# Reshaping a nanobody against 5-hydroxyisourate hydrolase

The target is 5-hydroxyisourate hydrolase from Bacillaceae: MALTTQVLDLTHGKPAENVLVELYMRHEQSFQRELINANYTNTEGLLEAPLLTEKQMMKADYEILFYIGDYFRKKNLELEEPVFLDIIPIRFGINDETSHYHVPLHVSTWGYQIYQEKLS

The starting nanobody, numbered sequentially along its chain: QVQLVESGGGLVQAGDSLRLSCAASGRTIRNLLMAWFRQAPGKEREFVAAILPAVDKTYYADSVRGRFTISKDNAKNTVNLRMNSLKSEDTAIYYCAAAVNGYVREPGEEDFYDYWGQGTQVTVSS

In silico complex, binder last:
């Protein structure tokens, strides 16, 4: 069981490579967040390793940050500053650490869609 | 396939400074969690320092905190360990390690690292 993600670039109809993805664990009674994992997406828009492996899965509140503004700037898009979507924060909870959570992000310069695929 | 080659080791006197370098080939270190470990004769290999792939967050063993500095040079594809105020107990073989998983809650766990260098000897004489 794991926490995984994928970034798909709707503007270009392909996976988004080299998007920075950060995972934080949230602490219920403070605004402080603990950084758990960070890496860049590969050529398939995936992280080479899960954000949380089976041994790392824990019931908690989390936040993923997707750094899509930097990604679109590098694609040679002529974007006005400040960009409309720079960093997309997704706050969610895991209440069943035995499940697999796949959280793909479909993104363009003007919008995004996020959803959960619970595969077991 | 990542290959890691350490350099910069040697014999120094206590109180001296030394800079270790780890050159990576096969892929960019930008996406890798990079770390230094060390092993003194007759001892288990122990964590020294780590640096995250993307956020320049660093972690240090208590025994080296304030004396050692880990850094990355993505342009040269190297990770460095600057060692100041060296002590005889710093004598060890120093290993560069890399992980594709950016998980950072237990950076001292050897099992999280996928690639290892062959090591470079650092000897600190009194």
């Amino acid at each position: 069981m794991a926490l995984t993600t994928q970034v798909l670039d709707l503007t270009h109809g392909k996976p988004a490579e080299n998007v920075l993805v950060e995972l934080y664990m949230r602490h219920e009674q403070s605004f402080q967040r603990e950084l758990i994992n960070a890496n860049y997406t590969n050529t398939e828009g995936l992280l080479e390793a899960p954000l949380l492996t089976e041994k790392q899965m824990m019931k908690a509140d989390y936040e993923i940050l997707f750094y899509i503004g930097d990604y679109f700037r590098k694609k040679n898009l002529e974007l006005e500053e400040p960009v409309f979507l720079d960093i997309i924060p997704i706050r969610f909870g895991i209440n069943d650490e035995t499940s697999h959570y796949h959280v793909p992000l479909h993104v363009s310069t003007w919008g995004y869609q996020i959803y959960q695929e619970k595969l077991s | 396939q990542v290959q890691l080659v350490e350099s910069g080791g040697g014999l120094v006197q206590a109180g001296d400074s030394l800079r270790l370098s780890c050159a990576a080939s096969g892929r960019t270190i930008r996406n890798l969690l990079m770390a230094w470990f060390r092993q003194a004769p007759g001892k288990e290999r122990e964590f020294v320092a780590a640096i995250l792939p993307a956020v320049d967050k660093t972690y240090y063993a208590d025994s080296v905190r304030g004396r050692f500095t880990i850094s990355k040079d993505n342009a040269k594809n190297t990770v460095n360990l600057r060692m100041n105020s060296l002590k005889s107990e710093d004598t060890a073989i120093y290993y560069c390690a890399a992980a594709v998983n950016g998980y950072v809650r237990e950076p001292g766990e050897e099992d999280f690292y996928d690639y290892w260098g062959q090591g470079t000897q650092v000897t600190v004489s009194s």

All structures and binding changes here are computed predictions, not laboratory measurements.

## Round 1: Y103L

The binder's Tyr103, in CDR3, rests against target Ile36 and Gln56. Does Y103L increase binding, decrease it or leave it unchanged?

Result: Predicted binding decreases sharply, so the starting design remains the reference, the best so far.

No reliable bound arrangement emerges. Leucine is hydrophobic but may be a poor substitute for a broad, flat ring.

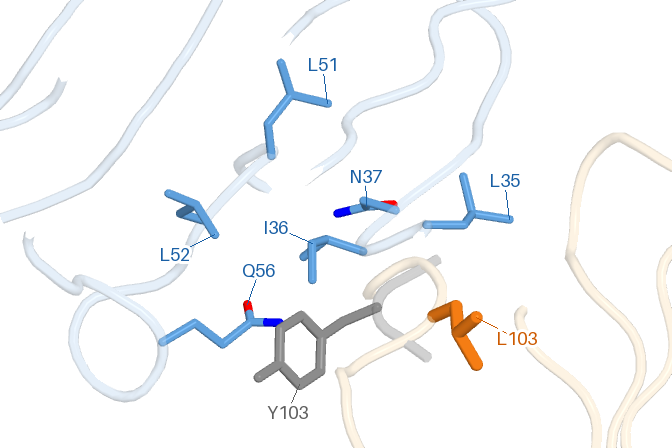
Y103L near target Ile36, Leu52 and Gln56, with the old side chain gray, the new one orange and target residues blue. In every panel, a dashed line is a polar contact in that particular model; the text counts only contacts that most of the models share.

## Round 2: N31R/F112H

In CDR1, Asn31 makes a backbone hydrogen bond to target Asn39, while Phe112 in CDR3 only grazes target Gln56. Is N31R/F112H likely to hurt the interaction?

Result: No, it is predicted to help, and the pair joins the reference.

Arg31 keeps the backbone bond and reaches further across the target, adding a salt bridge with Glu17, hydrogen bonds to Asn18 and the Thr41 backbone, and packing against Tyr40, Thr41 and Asn42. His112 makes no lasting contact, and binder Val100 leaves target Glu48. Since the replacements arrive together, neither can take the credit.

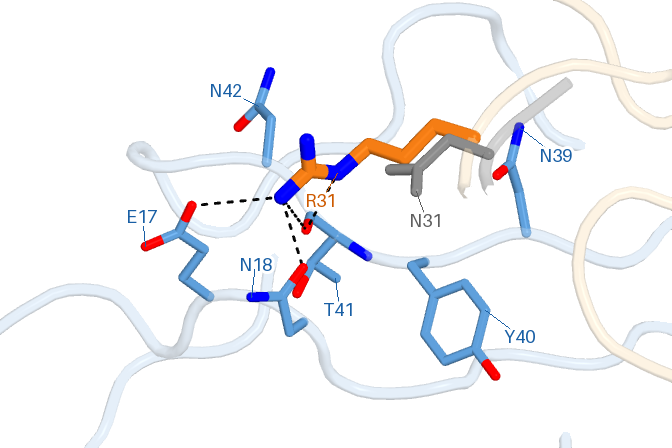
N31R beside target Glu17, Asn18 and Asn39 through Asn42.

## Round 3: Y103L

In the new reference, Tyr103 still lies against target Ile36 and Gln56. Is Y103L worth making here?

Result: Probably not; binding is predicted to fall steeply. The reference stands.

This time leucine is modelled touching both of those residues. Reaching the same neighbors is apparently not enough, and the shape of the packing surface may matter.

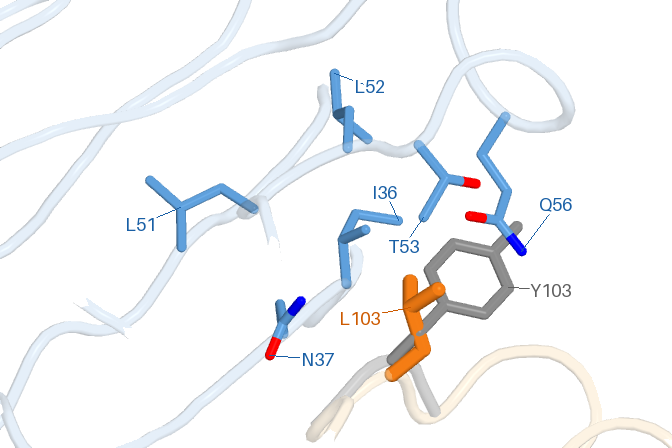
Y103L among target Ile36, Leu52, Thr53 and Gln56.

## Round 4: N101F

Asn101 in CDR3 hydrogen-bonds to target Asn37 and sits against target Ala49. Would N101F compromise the binder's hold?

Result: Yes, the predicted hold is far weaker, so Asn101 stays.

The variant cannot be placed on the target with confidence. Phenylalanine lacks the amide that bonds to Asn37, and its ring may also be too bulky here.

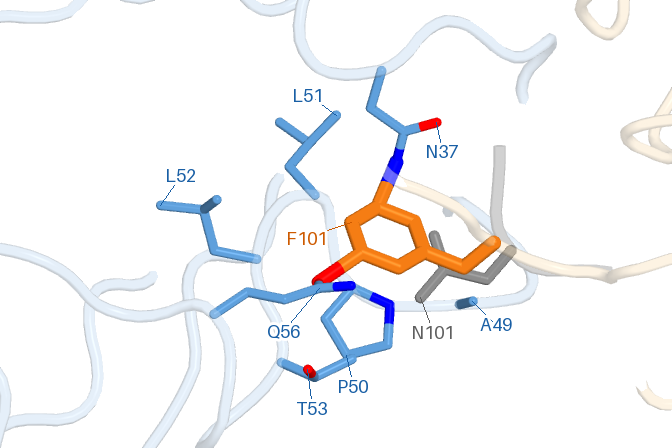
N101F near target Asn37, Ala49 and Pro50.

## Round 5: P107A

Pro107 in CDR3 has no consistent contact with the target. Does P107A raise binding, lower it or leave it alone?

Result: It raises predicted binding, and Ala107 enters the reference.

Alanine makes no consistent contact either. Binder Gly102 even loses a backbone hydrogen bond with target Ala38, and binder Arg105 comes away from target Ile36, so the contacts do not explain the gain. Removing proline's backbone constraint might let the loop settle more comfortably.

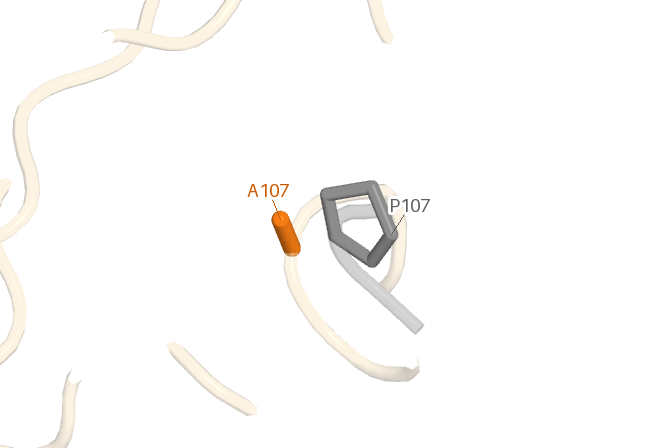
P107A, with no target residue close enough to be drawn.

## Round 6: I29V

Ile29 in CDR1 has no regular partner on the target. Is trimming it with I29V likely to harm the interaction?

Result: No, the interaction is predicted to stay about the same. The reference keeps Ile29.

Valine finds no partner either. Binder Val55 takes over from Ala54 against target Leu20, and binder Arg105 meets target Met25, shifts that seem to matter little overall.

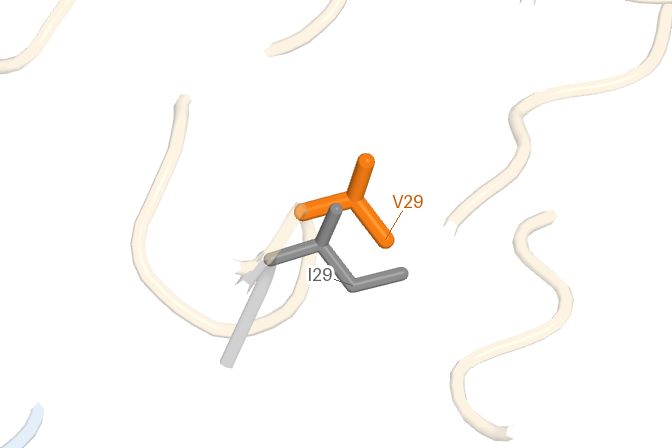
I29V, with no target residue near enough to show.

## Round 7: R31Y

The binder's Arg31 pairs with target Glu17 and also contacts Asn18 and the stretch from Asn39 to Asn42. Is R31Y worth a try?

Result: Probably not; a fall in binding is predicted, and Arg31 stays.

Tyrosine retains target Asn18, Asn39 and Tyr40 but gives up Glu17, Thr41 and Asn42, while binder Ala54 leaves target Leu20. Lost contacts need not be the cause, since a rigid ring may simply fit this polar patch awkwardly.

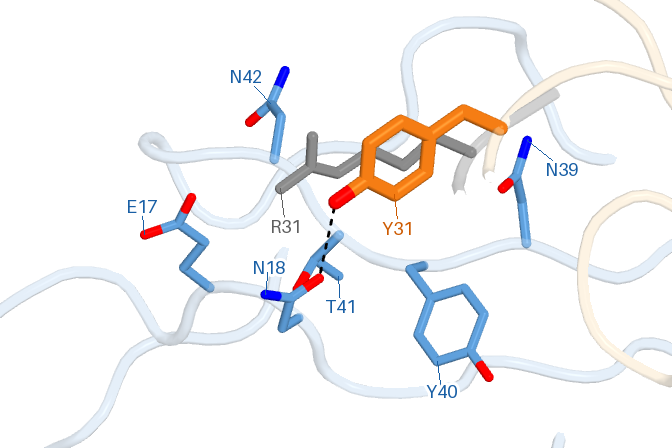
R31Y beside target Glu17, Asn18, Asn39 and Tyr40.

## Round 8: R105I

Arg105 in CDR3 forms a salt bridge with target Glu34. Would R105I loosen the binder's grip?

Result: Yes, a looser grip is expected. The reference is unchanged.

Isoleucine settles against target Ile36 but has no charge to offer Glu34. The hydrophobic contact apparently cannot make up for a long, positive side chain.

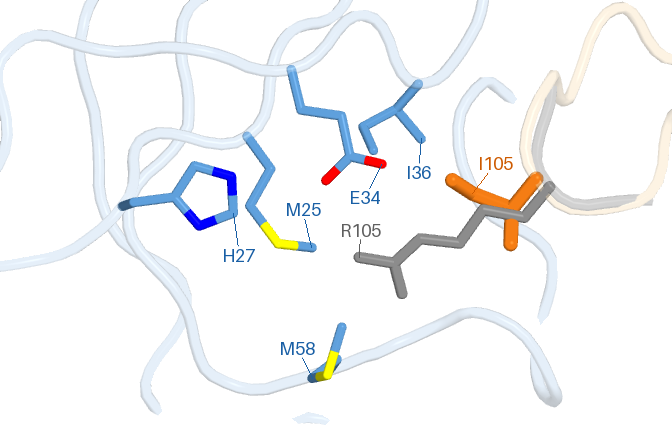
R105I near target Met25, Glu34 and Ile36.

## Round 9: G102V/Y103V

In the binder, Gly102 and Tyr103 both make backbone hydrogen bonds to target Asn37, and the tyrosine leans on target Ile36 and Gln56. Does binding go up, go down or hold steady with G102V/Y103V?

Result: Predicted binding goes down, and neither replacement is kept.

Val102 keeps its bond and presses against Asn37, but Val103 touches only Gln56. Binder Asn101 loses its bond to Asn37, while Arg31 gains one to the backbone of target Tyr40. The missing ring, crowding at position 102 or both could be responsible.

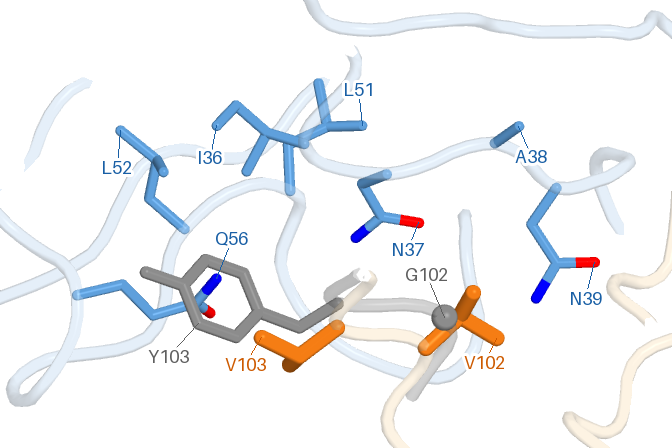
G102V/Y103V alongside target Ile36, Asn37 and Gln56.

## Round 10: N101L

The reference's Asn101 bonds to target Asn37 and touches target Ala49. Is the similarly sized replacement N101L likely to hurt?

Result: Yes, it is predicted to hurt binding badly. Asn101 remains.

Leucine preserves the Ala49 contact but cannot make the side-chain hydrogen bond. Elsewhere, binder Arg31 bonds to the backbone of target Tyr40, and binder Ala54 leaves target Leu20. Taken with N101F, this suggests that polarity matters at position 101, beyond size alone.

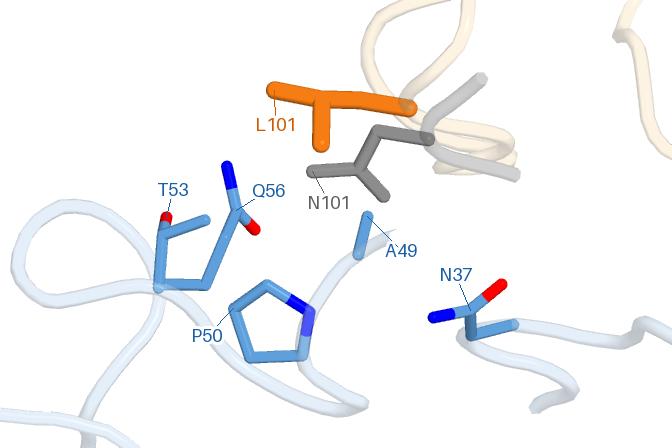
N101L near target Asn37, Ala49 and Pro50.

## Round 11: Y103R

The binder's Tyr103 contacts target Ile36 and Gln56, with a backbone bond to Asn37. Would Y103R be worthwhile?

Result: Probably not; a large loss of binding is predicted, so tyrosine stays.

There is no trustworthy complex to inspect. A flexible, charged side chain plausibly suits the hydrophobic surface around Ile36 much less well than a ring does.

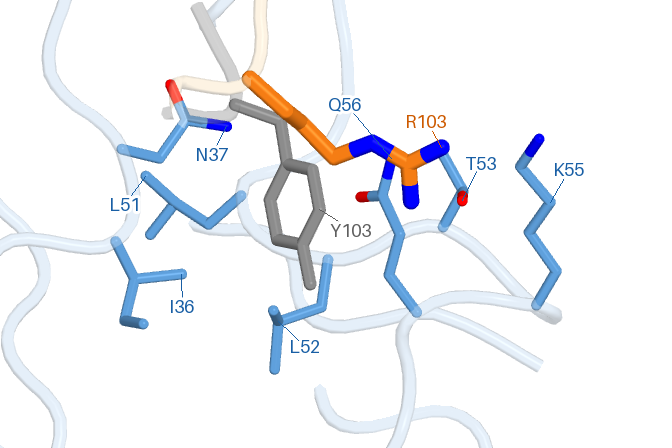
Y103R laid onto the earlier design's pose, near target Ile36, Leu52, Lys55 and Gln56.

## Round 12: Y103Q/R105I

Within CDR3, Tyr103 engages target Ile36, Asn37 and Gln56, and Arg105 pairs with target Glu34. Would Y103Q/R105I compromise the hold?

Result: Yes, severely, according to the prediction. Both replacements are dropped.

Gln103 still reaches Ile36 and Gln56 but loses the backbone bond to Asn37, and Ile105 has no stable contact. Losing the ring and losing the charge may both contribute, though this round cannot separate them.

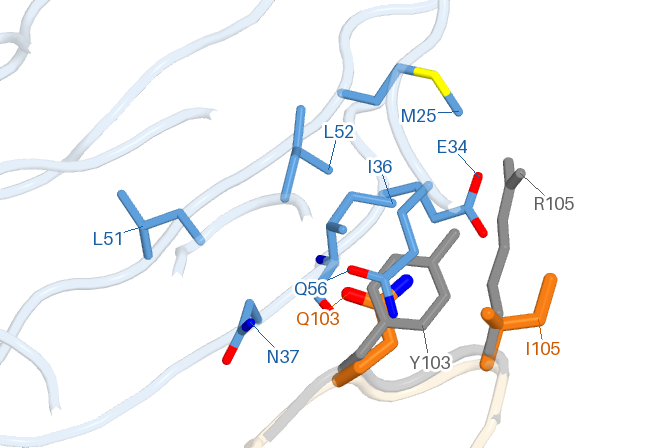
Y103Q/R105I with target Glu34, Ile36, Asn37 and Gln56.

## Round 13: R31N

The binder's Arg31 spans target Glu17, Asn18 and Asn39 through Asn42. Does restoring the original residue with R31N increase binding, decrease it or leave it unchanged?

Result: Predicted binding is essentially unchanged. The reference retains Arg31.

Asparagine keeps only the backbone bond to Asn39, and binder Ala54 parts from target Leu20. Arginine's impressive network therefore seems to add little in this design. That raises the possibility that F112H mattered in round 2, although it is never tested alone.

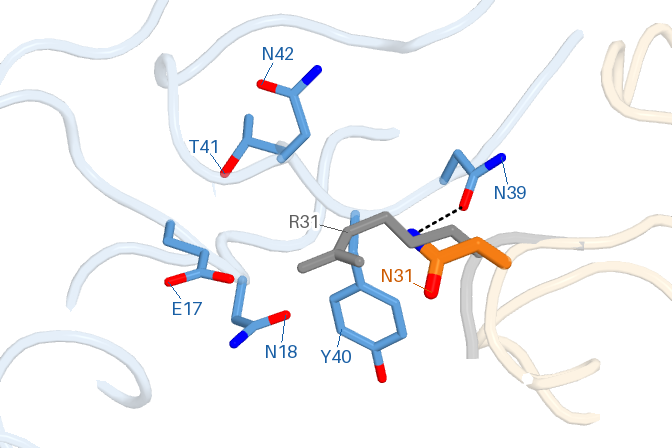
R31N beside target Glu17, Asn18 and Asn39 through Asn42.

## Round 14: R31S/E106Q

Binder Arg31 has that same network, while Glu106 in CDR3 makes a salt bridge with target Lys55 and a hydrogen bond to target Gln56. Is R31S/E106Q likely to damage the interaction?

Result: No, about the same binding is expected, and the reference stays as it is.

Ser31 keeps the backbone bond to target Asn39, and Gln106 keeps the bond to Gln56. The salt bridges vanish at little apparent cost, perhaps because water competes well for charges on a protein's surface.

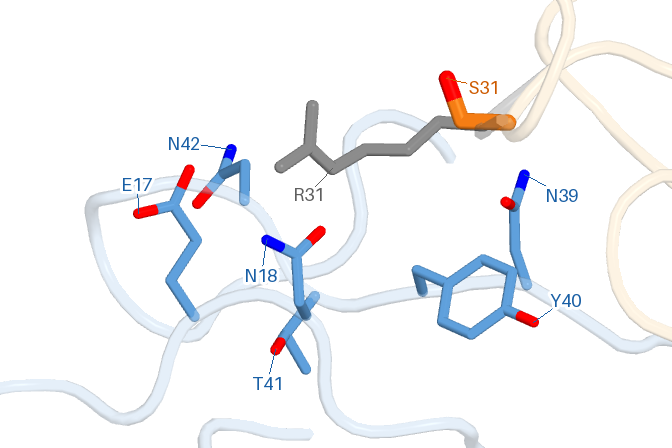
R31S near target Glu17, Asn18, Asn39 and Tyr40.

## Round 15: L52M/R105K

The binder's Leu52, in CDR2, just brushes target Leu35 and Ala38, while its Arg105 pairs with target Glu34. Is L52M/R105K worth it?

Result: Probably not; binding is predicted to drop, and neither replacement carries forward.

Met52 rests on Ala38 and Lys105 preserves the salt bridge, so the contacts offer no clear explanation. Lysine may lack something that arginine's broad charged tip provides, or methionine may be the problem.

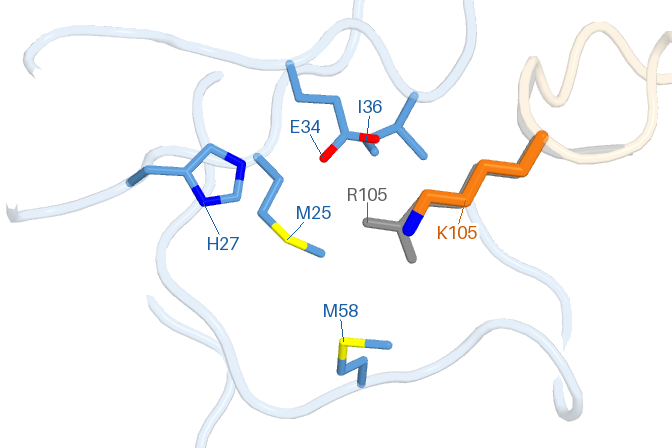
R105K near target Met25, Glu34 and Ile36.

## Round 16: P53L

Pro53 in CDR2 lies against target Asn39 and Tyr40. Would P53L weaken the binder's hold?

Result: Unlikely; the hold is predicted to tighten, and this becomes the reference.

Leu53 itself has no persistent target contact. Binder Val55 now nestles against target Leu20 and Ala38, and binder Arg31 gains packing with Asn39 while losing its salt bridge to target Glu17. Binder Ala54 and Val104 leave target Leu20 and Leu35, respectively. The benefit may be indirect, with a freer loop seating its other residues better.

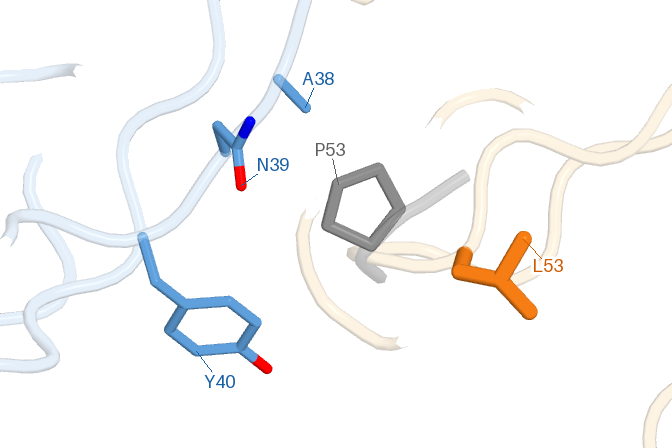
P53L beside target Ala38, Asn39 and Tyr40.

## Round 17: R105E

The binder's Arg105 now lies along target Met25 and Ile36 as well as pairing with Glu34. Does R105E raise binding, lower it or make no difference?

Result: It greatly lowers predicted binding, so Arg105 stays.

No dependable binding position emerges. The likely reason is repulsion, since the replacement puts a negative charge where a positive one faced Glu34.

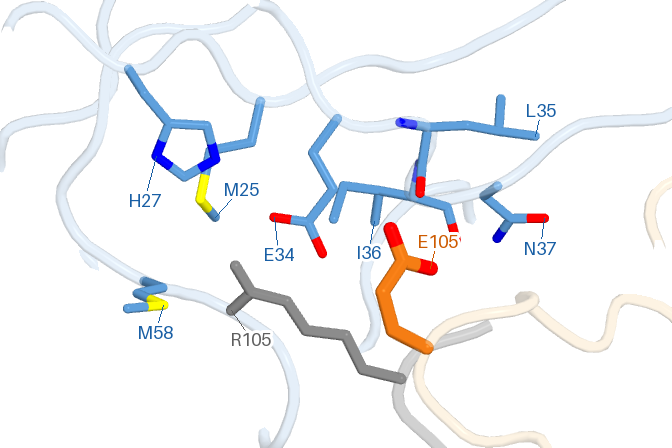
R105E laid onto the earlier design's pose, near target Met25, Glu34 and Ile36.

## Round 18: Y103F

The binder's Tyr103 now fits against target Ile36, Leu52 and Gln56. Is removing its hydroxyl with Y103F likely to hurt?

Result: No, predicted binding stays about level. The reference keeps tyrosine.

Phenylalanine touches the same residues. Since every nonaromatic variant at this position fares worse, the ring appears to be the important part, with the hydroxyl dispensable.

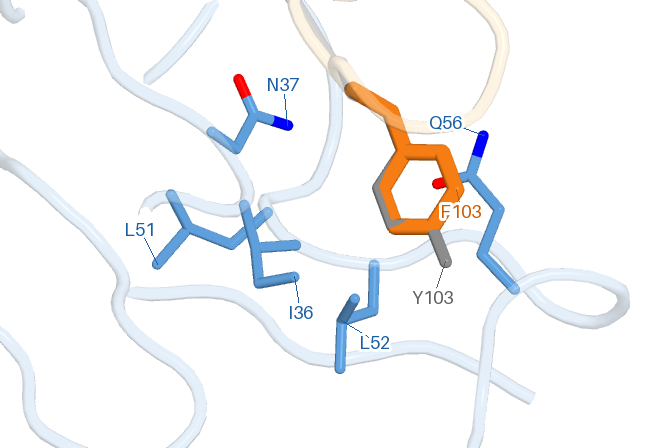
Y103F among target Ile36, Leu52 and Gln56.

## What this target wants from a binder

The best design carries N31R/P53L/P107A/F112H. Its interface is modelled with confidence, and it is predicted to bind far better than the starting nanobody.

Its sequence: QVQLVESGGGLVQAGDSLRLSCAASGRTIRRLLMAWFRQAPGKEREFVAAILLAVDKTYYADSVRGRFTISKDNAKNTVNLRMNSLKSEDTAIYYCAAAVNGYVREAGEEDHYDYWGQGTQVTVSS

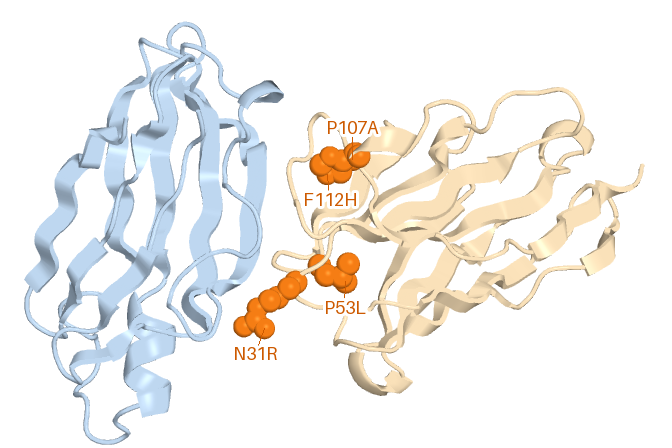
The whole final complex, with the target pale blue, the binder pale orange and side chains that differ from the start as orange spheres.

The predictions favor a CDR3 that runs along the target strand containing Ile36 and Asn37, held by backbone hydrogen bonds from binder Gly102 and Val104. Position 101 does best with a small polar side chain, asparagine, bonding to target Asn37. Position 103 wants an aromatic ring, tyrosine or phenylalanine, against target Ile36, Leu52 and Gln56. Position 105 does best with arginine facing target Glu34, while lysine is untested on its own.

The other loops extend the interface, with binder Arg27 pairing with target Glu48, and binder Ala54 and Val55 covering the surface around target Ala38, though no round replaces them. Binder position 31 accepts arginine, asparagine or, alongside E106Q, serine, so a richer contact network there need not mean stronger predicted binding. Leucine at 53 and alanine at 107 each improve on proline without a lasting target contact, possibly through loop shape.

The predictions favor avoiding hydrophobic replacements at binder position 101, nonaromatic ones at 103, isoleucine or especially a negative charge at 105, and tyrosine at 31.